The starting design is a 74-residue minibinder with three helices and a short tail. Its target is a polyketide cyclase/dehydrase/lipid transport protein from Atopobiaceae.

Starting design: NNEEEKEKEKMIEKVHKAFEIYVKAPDGGGDSDEEADNKVLKEIKELLKKLSLEELKELYRKFLFLAMDFSILN

Target: MRVQRAVAASPERVFALIERSVAADMEQAGRKPGPAGIRRGTAYTKSMRTKLGASRSVKVRVEAFDAPHLYEASFTSADGVNRVRYEVESAGGGALVSYEESFEAPTRLGSLNGRIMQRLYAHRAKRRMNALLDVMEAQLAAE

Backbone model:
């Protein structure tokens, strides 16, 4: 699932926000970036909770970190792998931000269960992902 | 049998309620569309009726995982 937003901020400002957000997430998990900073291979473990109150231990790994253009991370638990990807390009004095999410279960089933979960995900994902870009845009405007 | 069918009906309602919470959860922005939400939930409830009780239990367990928020910008 992929959404895009043109923002009135340079790619460098957009990516600096992404980097600060990753650092804050690491800090909440009890880790700080090392002296080399956040880079490909940076990893930490955190406890994540669902909106239904269940919690899971999740390993976060930075899969790509090419400032100011590309950030990708994976979130691995016993139940599967989620991936997020930010692509940032120069556009008209600002930036075009592309945000992509995916989920990959450890077992692939062509079953009705998989269809139901995908239908729920697809219905909700674009609205949630656009709301995320609204937050990003608002934060950049306040800087 | 009647008892198994009642247990399945209870599980369908439990799973459907969890889906409703997920679909209608506020995420800090954007317009919601209650009619579209309800249409998807109704469509999915009909699909849930096609599952066995064991498939419903498995779906519920896997769904609790999928409802996690992996965003870093919150």
């Amino acid at each position: 699932m992929r959404v895009q937003r043109a923002v009135a901020a340079s790619p460098e400002r957009v990516f600096a926000l992404i980097e600060r957000s990753v650092a804050a997430d690491m800090e909440q998990a009890g880790r700080k970036p090392g002296p080399a900073g956040i880079r490909r291979g940076t990893a930490y473990t955190k406890s994540m909770r669902t909106k239904l109150g269940a919690s899971r231990s999740v390993k976060v790994r930075v899969e790509a970190f090419d400032a100011p253009h590309l950030y990708e991370a994976s979130f691995t638990s016993a139940d599967g792998v989620n991936r997020v990807r930010y692509e940032v390009e120069s556009a008209g004095g600002g930036a075009l931000v592309s945000y992509e999410e995916s989920f990959e279960a450890p077992t692939r089933l062509g079953s009705l269960n998989g269809r139901i979960m995908q239908r729920l995900y697809a219905h909700r994902a674009k609205r949630r992902m656009n709301a995320l870009l609204d937050v990003m845009e608002a934060q950049l405007a306040a800087e | 049998n009647n008892e198994e069918e009642k247990e399945k009906e209870k599980m369908i309602e439990k799973v459907h309620k969890a889906f409703e919470i997920y679909v209608k959860a506020p995420d800090g922005g954007g317009d919601s569309d209650e009619e579209a939400d309800n249409k998807v939930l109704k469509e999915i409830k009909e699909l849930l009726k096609k599952l066995s009780l064991e498939e419903l239990k498995e779906l519920y367990r896997k769904f609790l995982f999928l409802a996690m928020d992996f965003s870093i910008l919150n």

All structures and binding changes here are computed, and none has been checked by experiment.

The binder's Phe19, Ile44, Leu59 and Phe63 gather around a hydrophobic helical patch formed by target Ile116, Met117 and Leu120. Nearby, binder Asp27, Asp37 and Glu43 form salt bridges with target Arg124, Arg127 and Arg119, respectively. Binder Phe65, Met68 and Phe70 lie against the target's strands, while Ile72 and Leu73 in the tail reach its helices. Each design modifies the baseline, meaning the best design so far.

## Design 1

Q: What do K62Q and L66M, both in helix 3, do?

A: Together they are expected to enhance affinity, and both enter the baseline. Gln62 touches target Leu109, whereas lysine touched Met117, and Met66 keeps leucine's contacts with target Met117 and Tyr121. Binder Arg61 also gains a salt bridge to target Asp79. That may help, but neither substitution can be credited alone.

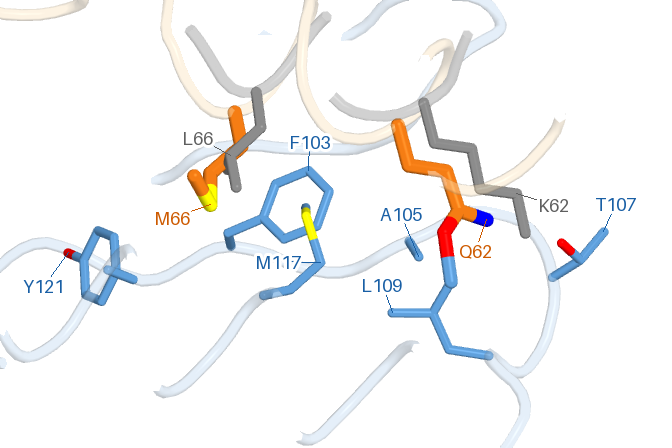
K62Q and L66M, with old side chains gray and new ones orange, near target Leu109, Met117 and Tyr121 in blue. The close-ups each come from a single predicted structure, whose polar contacts are dashed; the discussion ignores those that don't recur across predictions.

## Design 2

Q: How do D37E in helix 2 and L59V in helix 3 fare?

A: The pair is predicted to be strongly deleterious and is dropped. In the baseline, Asp37 bonds with target His123 and Arg127, and Leu59 rests against target Asn113, Ile116 and Met117. A longer acid or shorter hydrophobe might spoil these fits, but the new complex cannot be modelled reliably enough to tell.

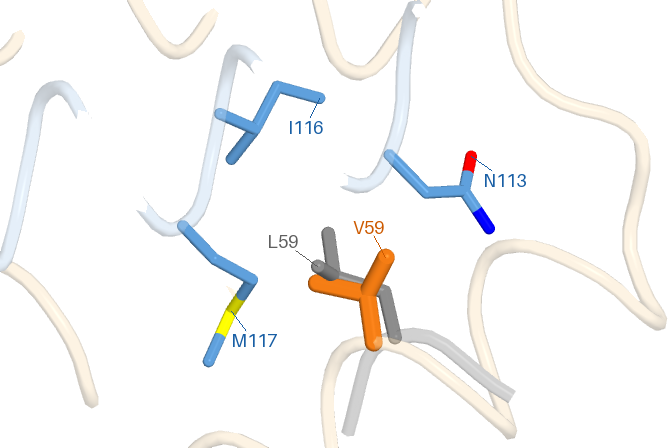
L59V beside target Asn113, Ile116 and Met117.

## Design 3

Q: What follows from V40F in helix 2 with M66H in helix 3?

A: They are expected to reduce affinity, so the baseline stands. Phe40 adds target Leu120 to valine's partners, Arg119 and His123. His66 leaves target Met117 and Tyr121 and touches Phe103. The polar ring may suit this hydrophobic site poorly, although the two effects are not separated.

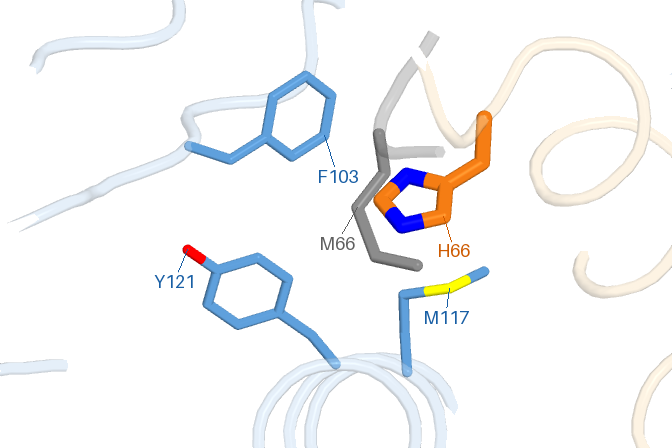
M66H with target Phe103, Met117 and Tyr121.

## Design 4

Q: F63Y adds a hydroxyl in helix 3. What is the effect?

A: It is predicted to be deleterious, and Phe63 stays. The ring keeps target Leu120 but exchanges Leu52 for Met117, while binder Ile21 and Ala25 lose target Leu52 and Lys51. The hydroxyl may be hard to accommodate among these nonpolar neighbours.

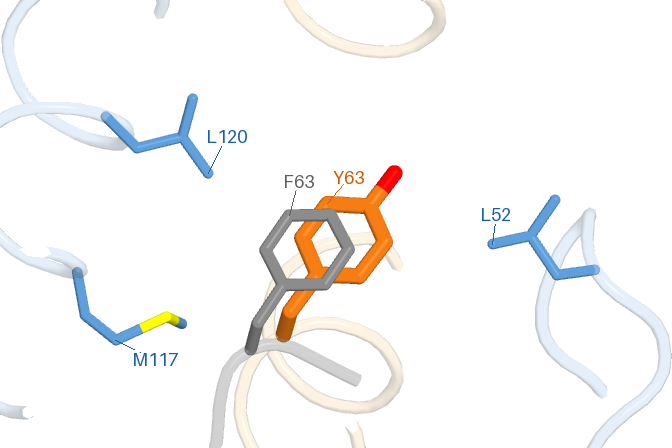
F63Y among target Leu52, Met117 and Leu120.

## Design 5

Q: What happens with L73F, near the tip of the tail?

A: This substitution is expected to enhance affinity and is carried forward. Phe73 retains leucine's contacts with target Tyr86, Leu132 and Met136 and adds Leu17, Ser21 and Val135. The larger ring probably fills a mostly hydrophobic pocket more completely, outweighing losses elsewhere, including a backbone hydrogen bond between binder Val23 and target Arg127.

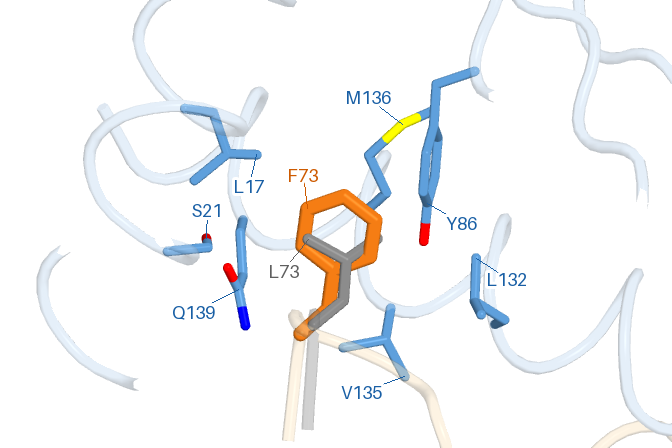
L73F with target Leu17, Ser21, Tyr86, Leu132, Val135 and Met136.

## Design 6

Q: How does S32G, in the loop after helix 1, compare?

A: It is predicted to be neutral, and the baseline keeps serine. Either residue only grazes target Arg127, so there is probably little to lose by removing the side chain.

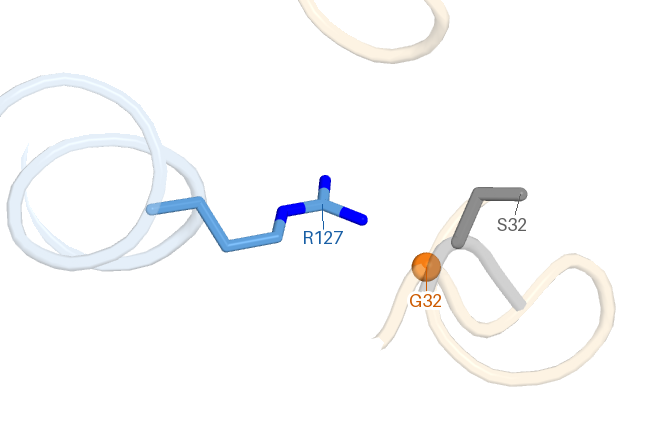
S32G near target Arg127.

## Design 7

Q: L64F puts an aromatic ring in helix 3. What results?

A: The change is expected to reduce affinity and is not kept. Leu64 touches target Leu52 and Ala54, and Phe64 extends to target Thr50 and Arg56 as well. The contacts do not explain the loss, and touching more residues need not mean a better fit.

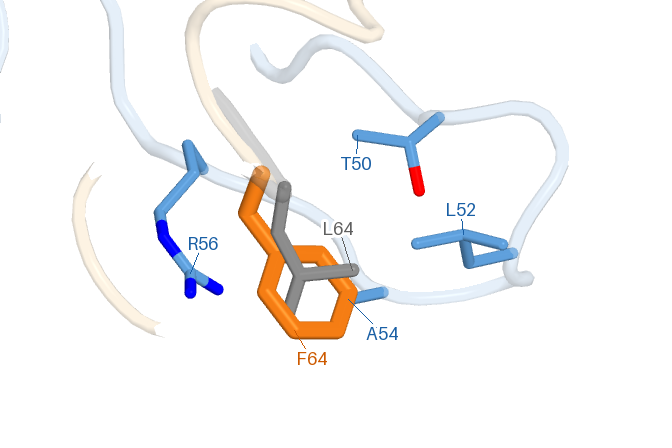
L64F beside target Thr50, Leu52, Ala54 and Arg56.

## Design 8

Q: What about L47I, Q62M, L64I and I72V, spread from helix 2 to the tail?

A: The set is predicted to be deleterious, leaving the baseline unchanged. Ile47 and Met62 keep their predecessors' partners, and Ile64 trades target Ala54 for Thr50. Val72 gains target Val22 and Tyr71, plus backbone hydrogen bonds with Ser21 and Tyr86, but no longer reaches Ile18. The shorter side chain is one of several possible causes.

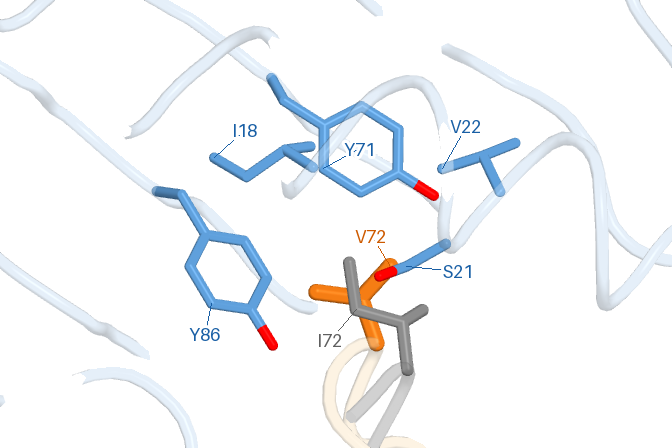
I72V with target Ile18, Ser21, Val22, Tyr71 and Tyr86.

## Design 9

Q: What does M68L do at the start of the tail?

A: Affinity is expected to stay about the same, and Met68 remains. Leucine preserves the contacts with target Met48, Thr50 and Arg56 and adds Arg49, suggesting that a similarly sized hydrophobe serves as well.

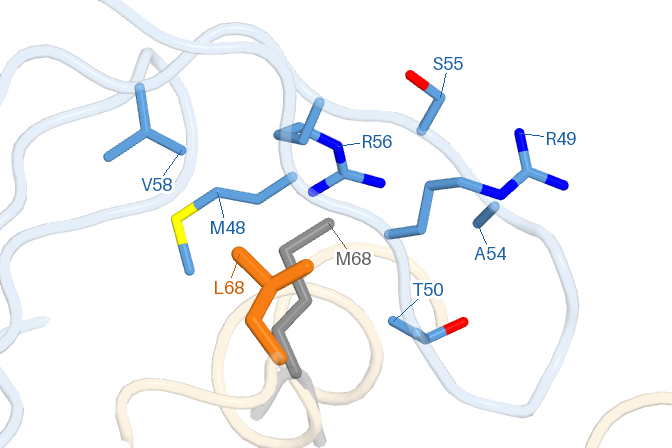
M68L against target Met48, Arg49, Thr50 and Arg56.

## Design 10

Q: How does F65Y in helix 3 turn out?

A: It is predicted to be deleterious and is set aside. Tyr65 keeps most of phenylalanine's partners and forms hydrogen bonds to target Ser77 and the Gly80 backbone, but loses Val81. Binder Leu64 and Met66 also lose target Ala54 and Phe103. The new bonds may not repay the disturbed packing and the cost of taking the hydroxyl out of water.

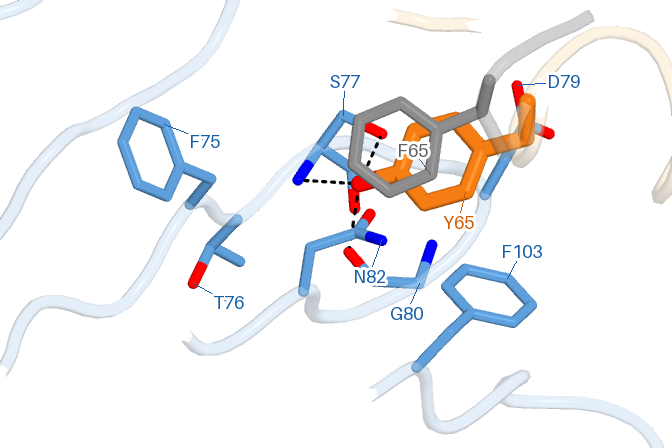
F65Y near target Ser77, Asp79, Gly80 and Phe103.

## Design 11

Q: What comes of pairing S32D in the loop with F73L in the tail?

A: The pair is expected to reduce affinity, and neither is retained. Asp32 makes a salt bridge to target Arg127, which serine only brushes. Leu73 gains a backbone hydrogen bond with target Gln139 but gives up Leu17, Ser21 and Val135. Given Design 5, losing the ring is the likelier cause.

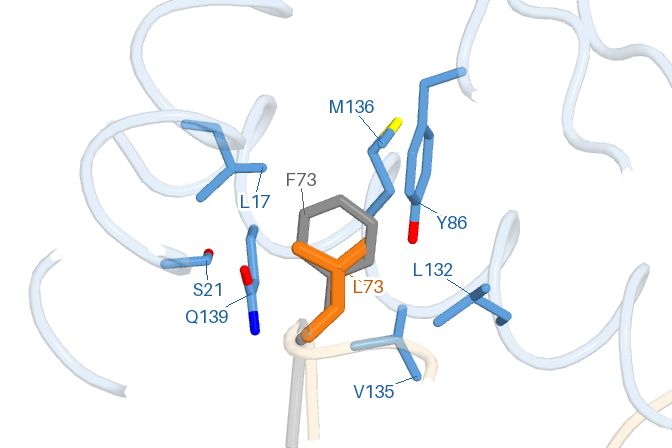
F73L with target Leu17, Ser21, Val135 and Gln139.

## Design 12

Q: How do the loop substitutions P26K, D31P and S32T combine with M68V?

A: They are predicted to be deleterious, so the baseline holds. Binder positions 26, 31 and 32 have little target contact before or after. Val68 keeps target Met48 and Thr50 but loses Arg56, which methionine and leucine both reach. Valine may be too short, though an altered loop shape could also matter.

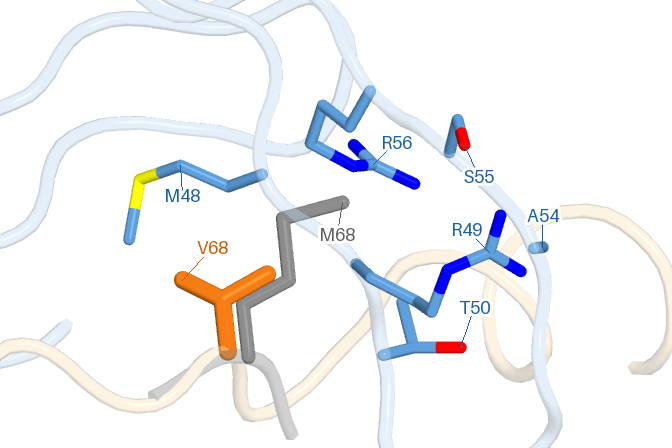
M68V beside target Met48, Thr50 and Arg56.

## Design 13

Q: What is the effect of D27P in the loop, D37P in helix 2, and E55L and Q62Y in helix 3?

A: This combination is expected to reduce affinity sharply and is discarded. Pro27 loses the salt bridges to target Arg124 and Arg127, Pro37 the hydrogen bond to target His123, and Leu55 the backbone hydrogen bond with target Asn113. Tyr62 moves from target Leu109 to Phe103 and Ala105. The lost polar links plausibly contribute, and proline may also distort helix 2.

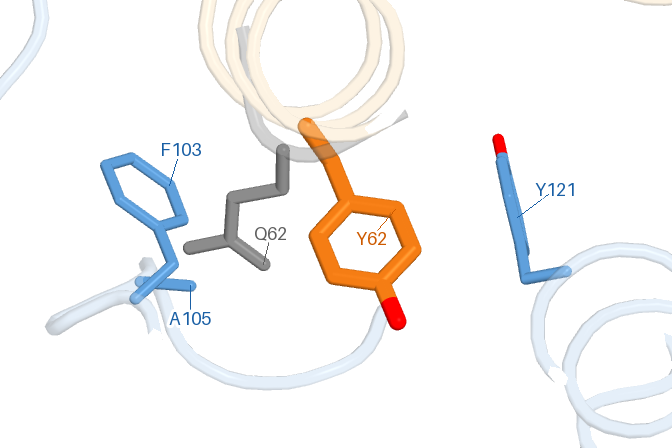
Q62Y near target Phe103, Ala105 and Tyr121, with the old binder overlaid on the new pose.

## Design 14

Q: Where do L47Y in helix 2 and F70Y in the tail lead?

A: Together they are predicted to be deleterious and are not adopted. Binder position 47 still meets target Leu112 and Ile116, and position 70 still meets target Met48, Phe75 and Asn82. These unchanged partners leave the result unexplained.

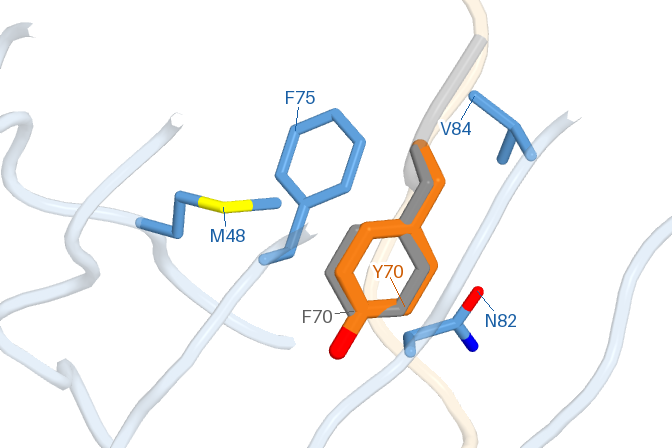
F70Y with target Met48, Phe75 and Asn82.

## Design 15

Q: Q62R places a positive charge in helix 3. How does it fare?

A: Arginine is expected to reduce affinity, so Gln62 stays. Arg62 keeps target Leu109, adds Ala105 and Pro106, and hydrogen bonds to Thr107, while binder Ala18 loses target Leu52. Partly burying a charge with no acidic partner may cost more than the new contacts return.

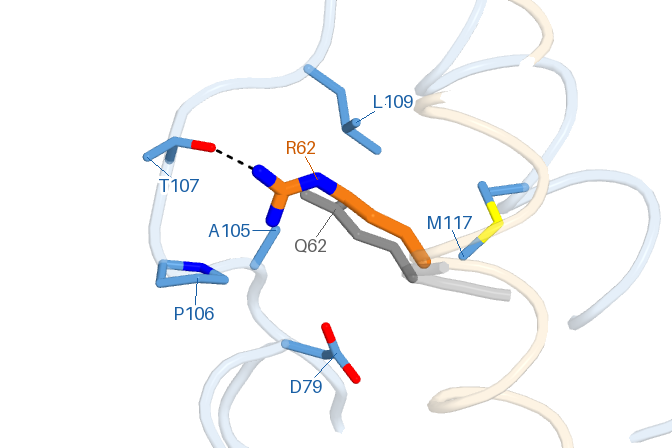
Q62R near target Ala105, Pro106, Thr107 and Leu109.

## Design 16

Q: What do N2S and K24Y in helix 1 do alongside V40F and K50F in helix 2?

A: The group is predicted to be beneficial and joins the baseline. Binder positions 2 and 24 make no lasting target contact before or after, and Phe50 touches target Leu112 less than lysine does. Phe40 adds target Leu120, while binder Ile44 shifts from that residue to target Ile116. Fuller coverage of this helix may help, but V40F also appears in the unfavorable Design 3 and is never tested alone.

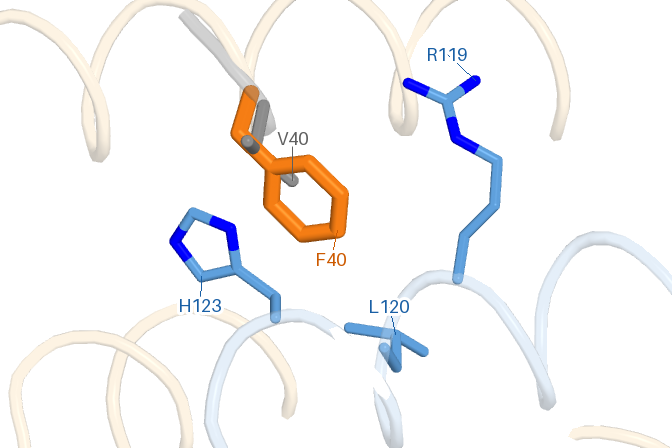
V40F against target Arg119, Leu120 and His123.

## What the predictions favor

Design 16 is the best overall, with a confidently modelled interface. Together, its substitutions N2S, K24Y, V40F, K50F, K62Q, L66M and L73F are expected to enhance affinity greatly over the start.

Final design: NSEEEKEKEKMIEKVHKAFEIYVYAPDGGGDSDEEADNKFLKEIKELLKFLSLEELKELYRQFLFMAMDFSIFN

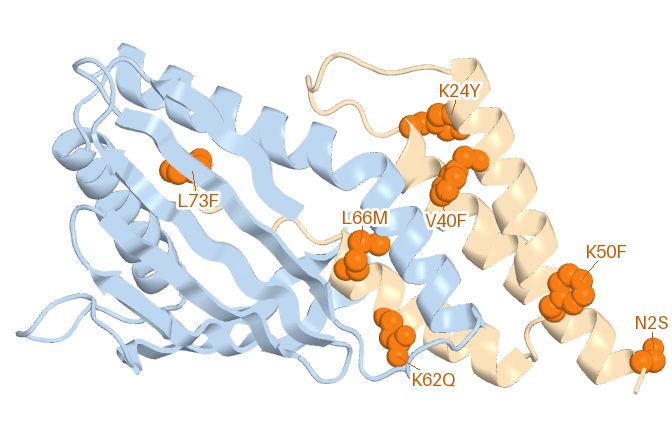
The final complex, with the target pale blue, the binder pale orange and side chains that differ from the start as orange spheres.

The predictions favor a hydrophobic face over target Ile116, Met117 and Leu120, supplied by binder Phe19, Phe40, Ile44, Leu59, Phe63 and Met66. Around it, the best design keeps acids at 27, 37 and 43 opposite the target's arginines, and Arg61 opposite target Asp79. In the tail, the clearest preference is for phenylalanine over leucine at 73, alongside the retained Phe70 and Ile72, with either methionine or leucine at 68.

Single substitutions argue for keeping binder Gln62, Phe63, Leu64 and Phe65, and for avoiding arginine at 62, tyrosine at 63 or 65, and phenylalanine at 64. Combined substitutions caution, less specifically, against replacing Asp27 or Asp37, placing histidine at 66, or shortening the side chains at 59, 68 and 72.